# Swapping side chains on a nanobody against a Knr4/Smi1-like protein

Our target was a Knr4/Smi1-like domain-containing protein from Hymenobacteraceae.

Target sequence: MNYKELLKYWTGKELSKFDGDLLSKKGANDDTTQFLSIVGLPKSAAPFLTFGHNEATLNLESIALVYETEEFAHQFLLIIGSEGAGDPFCIDLMNGCQVVVLNHEQEFESTFVNTSVNELFQFLSAYKEFGKEVISLNGEDAFLDSNFTDEQFEKLNYRLKSIDEKAVSEGNFWFYELENLLANREYFLKEN

Starting nanobody, numbered sequentially along the chain: EVQLVESGGGLVQTGDSLRLSCAASGSTLSRLSVAWFRQAPGKQRELVARVRTNGDILYADFAKVRFTISRDTAKQTVYLQMSSLRPEDTAVYYCAVADIFGSYWGQGTQVTVSS

The two are predicted to dock like this:
Amino acid sequence: MNYKELLKYWTGKELSKFDGDLLSKKGANDDTTQFLSIVGLPKSAAPFLTFGHNEATLNLESIALVYETEEFAHQFLLIIGSEGAGDPFCIDLMNGCQVVVLNHEQEFESTFVNTSVNELFQFLSAYKEFGKEVISLNGEDAFLDSNFTDEQFEKLNYRLKSIDEKAVSEGNFWFYELENLLANREYFLKEN
Amino acid sequence: EVQLVESGGGLVQTGDSLRLSCAASGSTLSRLSVAWFRQAPGKQRELVARVRTNGDILYADFAKVRFTISRDTAKQTVYLQMSSLRPEDTAVYYCAVADIFGSYWGQGTQVTVSS
């Protein structure tokens, strides 16, 4: 497994590594354990995601522990990060360590994010590259204005599909993130 | 690296006002495009307001009448003045900037509007 190419968009300061012995003890599979202990995840990444940022995430606390829930499956959802409304990102130990996000205000309704943390990392890297290209080619205001070209969007979309096609399928986290990206561009074009 | 801190959120009642603040370290907000976004659980993040590097301002439709974004260059702070708050404004509010090195946002500040 060649991690060097994965790291070209991130410095070591930007990444949080997780405790490999703790991951193994809690039941994470070998690939997840190796990836999170050797590579880690970005502490902060577009779009408004954080990982390994606090005690609960670094200690890999379960949904059941942190939110004091009684649902059996919640013991097997280890918190690794959160999104912009505070909904937790988790490794789902009962489903091959896939990555999900849970709606903490609507009974922890689960939405699929990525097949594994490796694919998640690659998505975050692709999104970072997209943002840099948009600013570099289209102007300093372009990323926050969603002022990207169709060609730039299609490049991102094809890259994400090639990494983890399920993640961009209807009903899943990245499908809605890509839809939101296009919706914001439409809004800004209407206002100009 | 730019570090942003949002503040000014809280629990308020329908019809109240709040002023959110976004303070920066490591760079100057007066020379960056700055946006406020909000996100409620289970929902997509949405733009609230943005001020460009040249001073141009854009508001989301829901914010055009009730919210005002402003910049205080002396304090390196961007504000979001919110009035006539409604329960549907309940969300975590973020300020964000982006440059060729990356995008940056703070930890967010919770706004909760009770009926």
């Amino acid at each position: 497994m060649n991690y060097k190419e994965l790291l070209k968009y991130w410095t070591g300061k930007e990444l949080s590594k997780f405790d490999g012995d703790l991951l193994s003890k809690k039941g994470a599979n070998d690939d997840t354990t190796q990836f999170l202990s050797i590579v880690g995840l970005p502490k902060s990444a577009a779009p408004f995601l954080t990982f390994g940022h606090n005690e609960a995430t670094l200690n890999l606390e379960s949904i059941a522990l942190v939110y004091e829930t009684e649902e059996f499956a919640h013991q097997f959802l280890l918190i690794i990060g959160s999104e912009g409304a505070g909904d937790p990102f988790c490794i789902d130990l009962m489903n091959g360590c896939q990555v999900v996000v849970l709606n903490h205000e609507q009974e922890f309704e689960s939405t699929f994010v990525n097949t594994s943390v490796n694919e998640l990392f690659q998505f975050l890297s692709a999104y970072k590259e997209f943002g840099k290209e948009v600013i570099s080619l289209n102007g300093e205001d372009a990323f926050l204005d969603s002022n990207f070209t169709d060609e730039q969007f299609e490049k991102l979309n094809y890259r994400l599909k090639s990494i983890d096609e399920k993640a961009v399928s209807e009903g899943n986290f990245w499908f809605y993130e890509l839809e939101n990206l296009l919706a914001n561009r439409e809004y800004f074009l209407k206002e100009n | 690296e730019v570090q942003l801190v949002e503040s000014g959120g809280g629990l308020v009642q329908t019809g109240d006002s709040l002023r959110l603040s976004c303070a920066a370290s490591g760079s100057t907000l007066s020379r960056l495009s700055v946006a406020w976004f909000r996100q409620a659980p289970g929902k997509q993040r949405e733009l609230v307001a943005r001020v460009r590097t040249n001073g141009d301002i854009l508001y989301a439709d829901f914010a055009k009448v009730r919210f005002t974004i402003s910049r205080d260059t002396a304090k390196q702070t961007v504000y979001l003045q919110m009035s006539s708050l409604r329960p549907e404004d309940t969300a975590v509010y973020y300020c964000a900037v982006a440059d060729i090195f990356g995008s940056y946002w703070g930890q967010g500040t919770q706004v909760t509007v009770s009926s």

Every structure and every change in binding here was predicted by computation, and none was checked by measurement.

## 1. S33D and A96D

We began with S33D in CDR1 and A96D in CDR3, a mutant strongly disfavored by the calculation. Our Ser33 had hydrogen-bonded to the target's Asp141, and our Ala96 had rested against its Phe48. Afterwards, no reliable pose emerged. One swap put an acid beside another acid, and the other put a charge against a hydrophobic ring, so either could have been responsible. The starting design remained the running best.

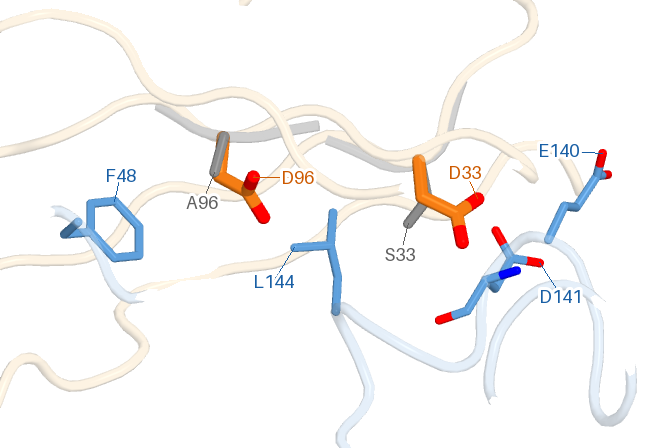
S33D and A96D are laid onto the earlier pose near target Phe48, Glu140, Asp141 and Leu144, with old side chains gray, new ones orange and target residues blue. Each close-up shows one of several predicted models, with close polar atoms joined by dashes; the text counts only contacts that most of the models share.

## 2. Y59R and A98L

Pairing Y59R in CDR2 with A98L in CDR3 gave a large predicted loss. The binder's Tyr59 had used its backbone to hydrogen-bond with target Tyr187, while its Ala98 nestled against target Phe143 and Leu144. The mutant could not be placed with confidence. Leucine may have been too big for the alanine's space, but we could not separate its effect from the arginine's, and we kept neither.

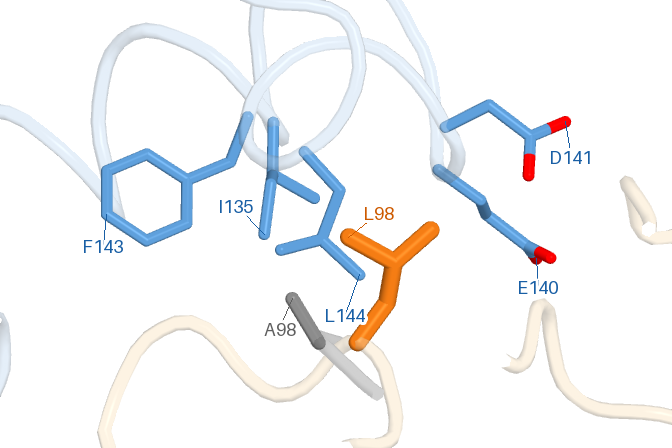
A98L is shown with target Ile135, Glu140, Asp141, Phe143 and Leu144.

## 3. S103P

With S103P in CDR3, the nanobody was predicted to bind more tightly. Serine had leaned on the target's Phe143, and so did proline. Elsewhere, our Gln39 lost a hydrogen bond to the backbone of target Gly84, and our Trp105 lost touch with target Ser44.

So why the gain? The contacts alone did not say. Proline's nonpolar ring may have suited the phenylalanine, or it may have stiffened the loop in a useful shape. This mutant became the running best.

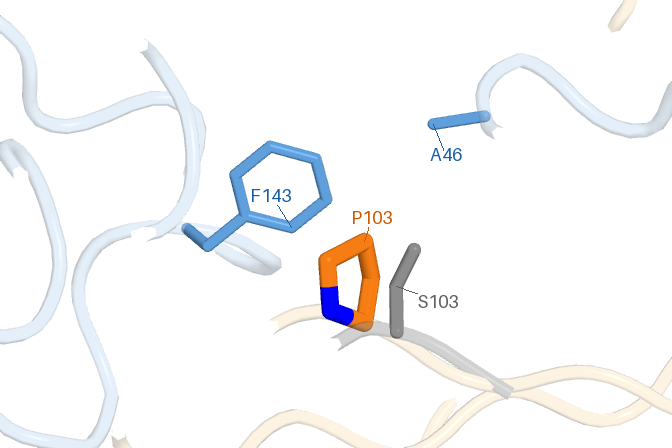
S103P appears beside target Ala46 and Phe143.

## 4. S33Y and T53D

Adding S33Y in CDR1 and T53D in CDR2 was predicted to be helpful. Where Ser33 had touched only the target's Asp141, tyrosine lay across Asp141, Leu144 and Asp145, and hydrogen-bonded to Asp145. Our Thr53 had packed against target Glu140 and Asp141 and hydrogen-bonded to the latter. Aspartate gave that up and brought a negative charge close to both acids.

Nearby, our Ile100 reached target Glu140 and our Pro103 reached target Leu144, while our Arg45, Arg50 and Arg52 each shed a contact. Chemically, the tyrosine looked the likelier benefit, but the swaps came together and neither could take the credit. Both entered the running best.

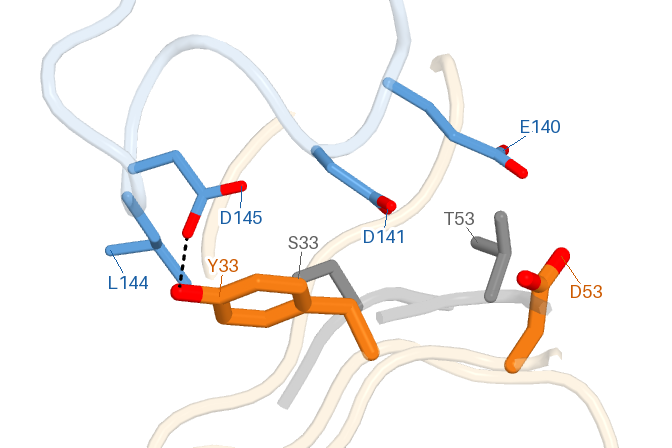
S33Y and T53D are shown with target Glu140, Asp141, Leu144 and Asp145.

## 5. V97Q

The CDR3 swap V97Q brought a predicted gain. Valine had only grazed the target's Leu144, and glutamine did no more. The differences lay elsewhere: our Arg31 formed a salt bridge with target Asp141, while Ile100 and Pro103 lost the contacts they had just acquired. Perhaps the loops settled differently and let that arginine engage the acidic patch. We carried Gln97 forward into the running best.

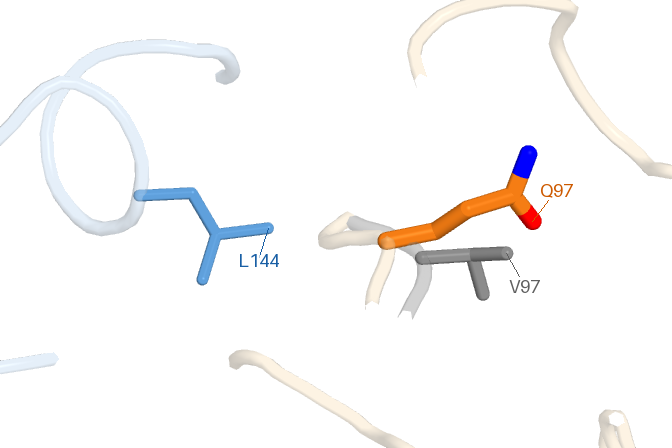
V97Q is drawn next to target Leu144.

## 6. R52K

R52K in CDR2 was predicted to be harmless, with no real advantage either. Arginine had formed a salt bridge with the target's Asp145, and lysine formed one too. Apparently either positive side chain could do the job. The running best kept its arginine.

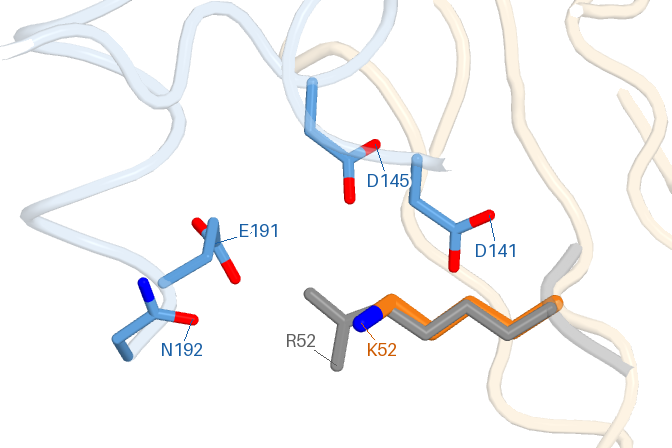
R52K is shown with target Asp141, Asp145, Glu191 and Asn192.

## 7. R52Y and F101E

The mutant carrying R52Y in CDR2 and F101E in CDR3 was predicted to bind far more weakly. Our Arg52 had paired with target Asp145, but tyrosine found no lasting partner. Our Phe101 had merely brushed target Lys132, whereas glutamate made salt bridges with target Lys13 and Lys128 and a backbone hydrogen bond to target Ser44.

Those new bonds belonged to a different pose, so they were no addition to the old interface. Losing the positive charge at position 52 may have mattered, though the glutamate could also have driven the move. Both swaps were dropped.

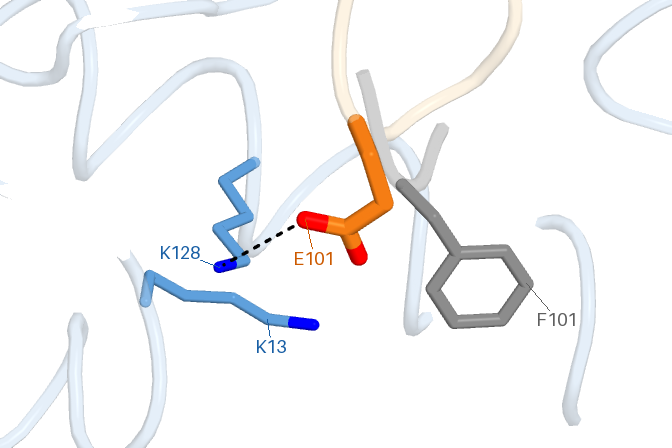
F101E is shown near target Lys13 and Lys128, with the old binder laid onto the new pose.

## 8. V34A

V34A in CDR1 was expected to hurt. Neither valine nor alanine held a contact with the target. Our Arg45 lost a hydrogen bond to target Tyr127, while our Ile100, Pro103 and Trp105 picked up contacts, so the interface offered no clear explanation. This position usually points into the nanobody's core, and a smaller side chain may have supported the loops less well. Valine stayed.

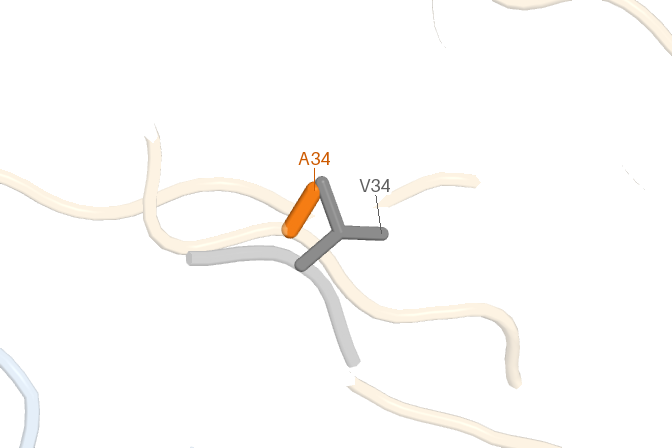
V34A is shown alone, with no target residue close enough to draw.

## 9. R50Y

The calculation heavily disfavored R50Y in CDR2. Our Arg50 had made a salt bridge with the target's Asp145. With tyrosine there, the nanobody took another pose, in which the ring met target Phe72. We inferred that the charge pair had helped anchor the original arrangement, and we left the running best alone.

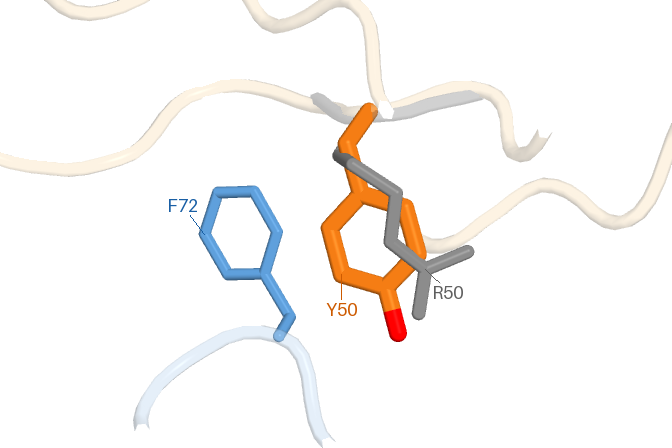
R50Y appears with target Phe72, the old binder laid onto the new pose.

## 10. R31Y and A98V

Together, R31Y in CDR1 and A98V in CDR3 were predicted to be very harmful. In the running best, Arg31 paired with the target's Glu140 and Asp141, and Ala98 sat against its Leu144. The mutant yielded no trustworthy pose. It had both lost a complementary charge and gained a branched side chain at a close contact, so the blame could not be assigned. Neither swap was retained.

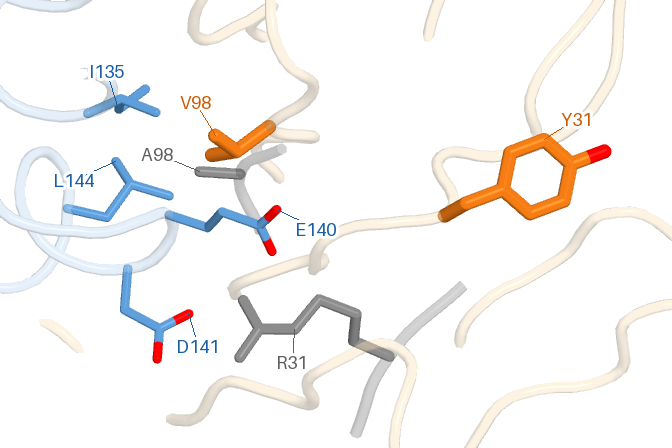
A98V and R31Y are shown with target Ile135, Glu140, Asp141 and Leu144.

## 11. A98K

A98K, on its own in CDR3, produced a large predicted loss. Alanine's methyl group had touched the target's Leu144, and with lysine the complex had no dependable pose. Acids lay nearby, but a long, charged side chain apparently did not suit this hydrophobic spot. The leucine and valine mutants also fitted the idea of limited room, although each had carried a second swap. We kept Ala98.

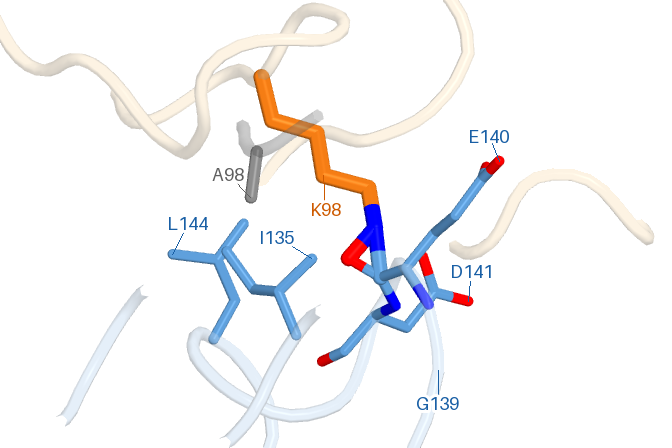
A98K is drawn among target Ile135, Gly139, Glu140, Asp141 and Leu144.

## 12. Y33W

Y33W in CDR1 was expected to hurt badly. Our tyrosine had covered target Asp141, Leu144 and Asp145 while hydrogen-bonding to Asp145. Tryptophan left the binding arrangement unresolved. Its wider ring may not have fitted, and it had no hydroxyl to reproduce that bond. The running best was unchanged.

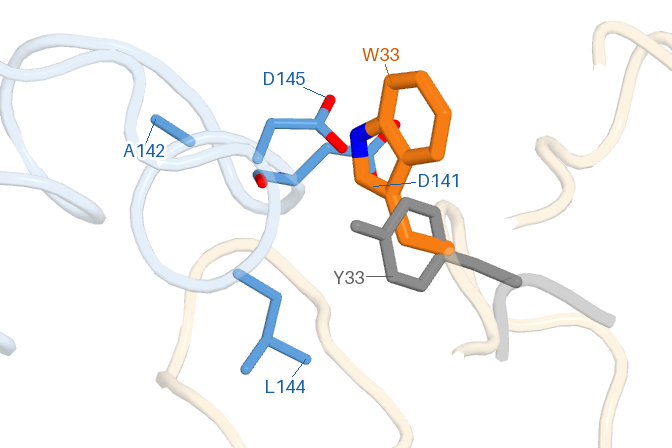
Y33W is laid onto the earlier pose beside target Asp141, Ala142, Leu144 and Asp145.

## 13. Y33F

With Y33F at the same CDR1 position, binding was predicted to be much weaker. Phenylalanine still lay against the target's Asp141 and Leu144, but both the packing and the hydrogen bond with Asp145 vanished. This was a clean comparison, because only a hydroxyl had been removed. It suggested that a ring on this acidic surface needed a well-placed hydrogen-bond donor. Tyrosine stayed.

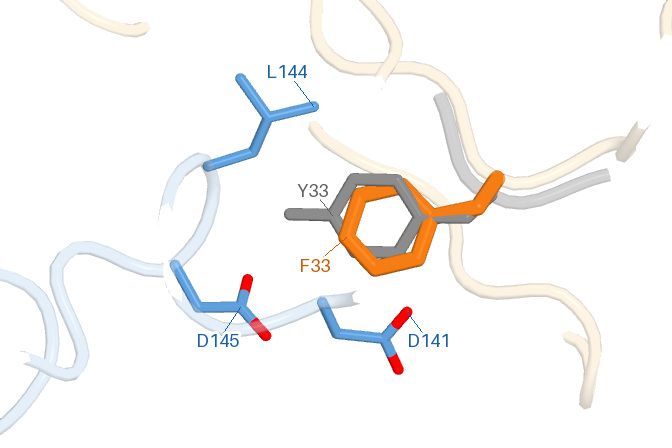
Y33F is shown with target Asp141, Leu144 and Asp145.

## 14. A96L

A96L in CDR3 was strongly disfavored by the calculation. In the running best, Ala96 touched the target's Leu144, and with leucine no convincing pose was found. Unlike the earlier aspartate, leucine was hydrophobic like its surroundings, so size seemed the likelier problem. We retained alanine.

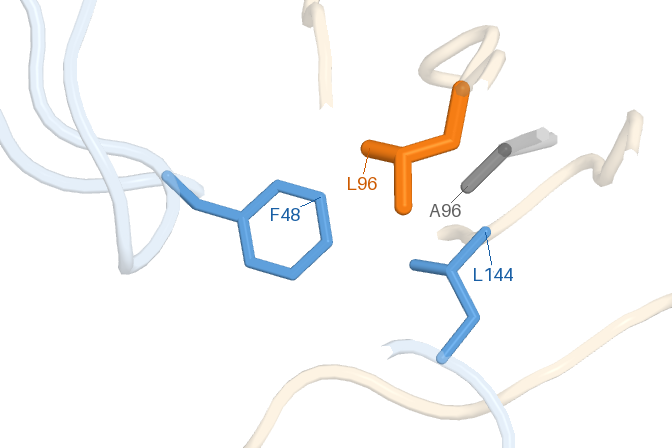
A96L appears with target Phe48 and Leu144.

## 15. R50Q

R50Q in CDR2 came out as a large predicted loss. Arginine's salt bridge to target Asp145 gave way to a complex that could not be reliably placed. Glutamine could offer hydrogen bonds, but like tyrosine it lacked the positive charge, which pointed again to the charge pair as an anchor. Arg50 remained.

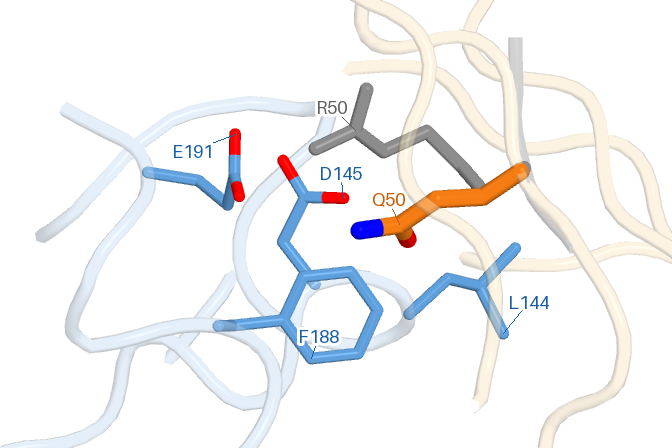
R50Q is laid onto the earlier pose near target Leu144, Asp145, Phe188 and Glu191.

## What this target wanted from a binder

The overall best was the fifth mutant, carrying S33Y, T53D, V97Q and S103P. It was predicted to bind far more tightly than the starting design, with moderate confidence in the modelled interface.

Final sequence: EVQLVESGGGLVQTGDSLRLSCAASGSTLSRLYVAWFRQAPGKQRELVARVRDNGDILYADFAKVRFTISRDTAKQTVYLQMSSLRPEDTAVYYCAQADIFGPYWGQGTQVTVSS

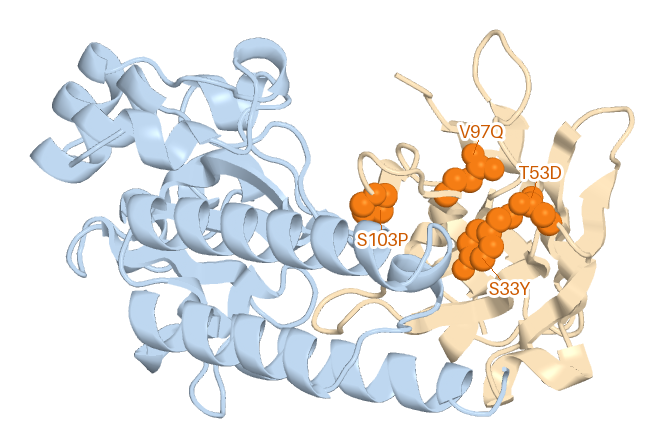
The whole final complex is shown with the target pale blue, the binder pale orange and the side chains that differ from the start as orange spheres.

Much of the modelled interface rested on the nanobody's framework. Its Phe37, Arg45, Tyr94 and Trp105 gathered around target Phe48, with Arg45 also pairing with target Glu177. Its Gln39 hydrogen-bonded to target Glu83, and its Leu47, along with Leu58 of CDR2, met target Phe188. These positions were never varied, so their preferences remained untested.

Facing the target's acidic Glu140, Asp141 and Asp145, the predictions favored positive charges and a hydrogen-bond donor: arginine at binder position 50, arginine or lysine at 52, and tyrosine at 33. Arg31 fitted that pattern, though it was never swapped alone. Against target Leu144, they favored small alanines at binder positions 96 and 98, with Pro103 beside target Phe143. They also favored Val34 and Gln97, which made little or no direct contact.

The changes to avoid, by these predictions, were enlarging or charging those alanines, neutralizing Arg50, shrinking Val34, and trading Tyr33 for a ring without its hydroxyl.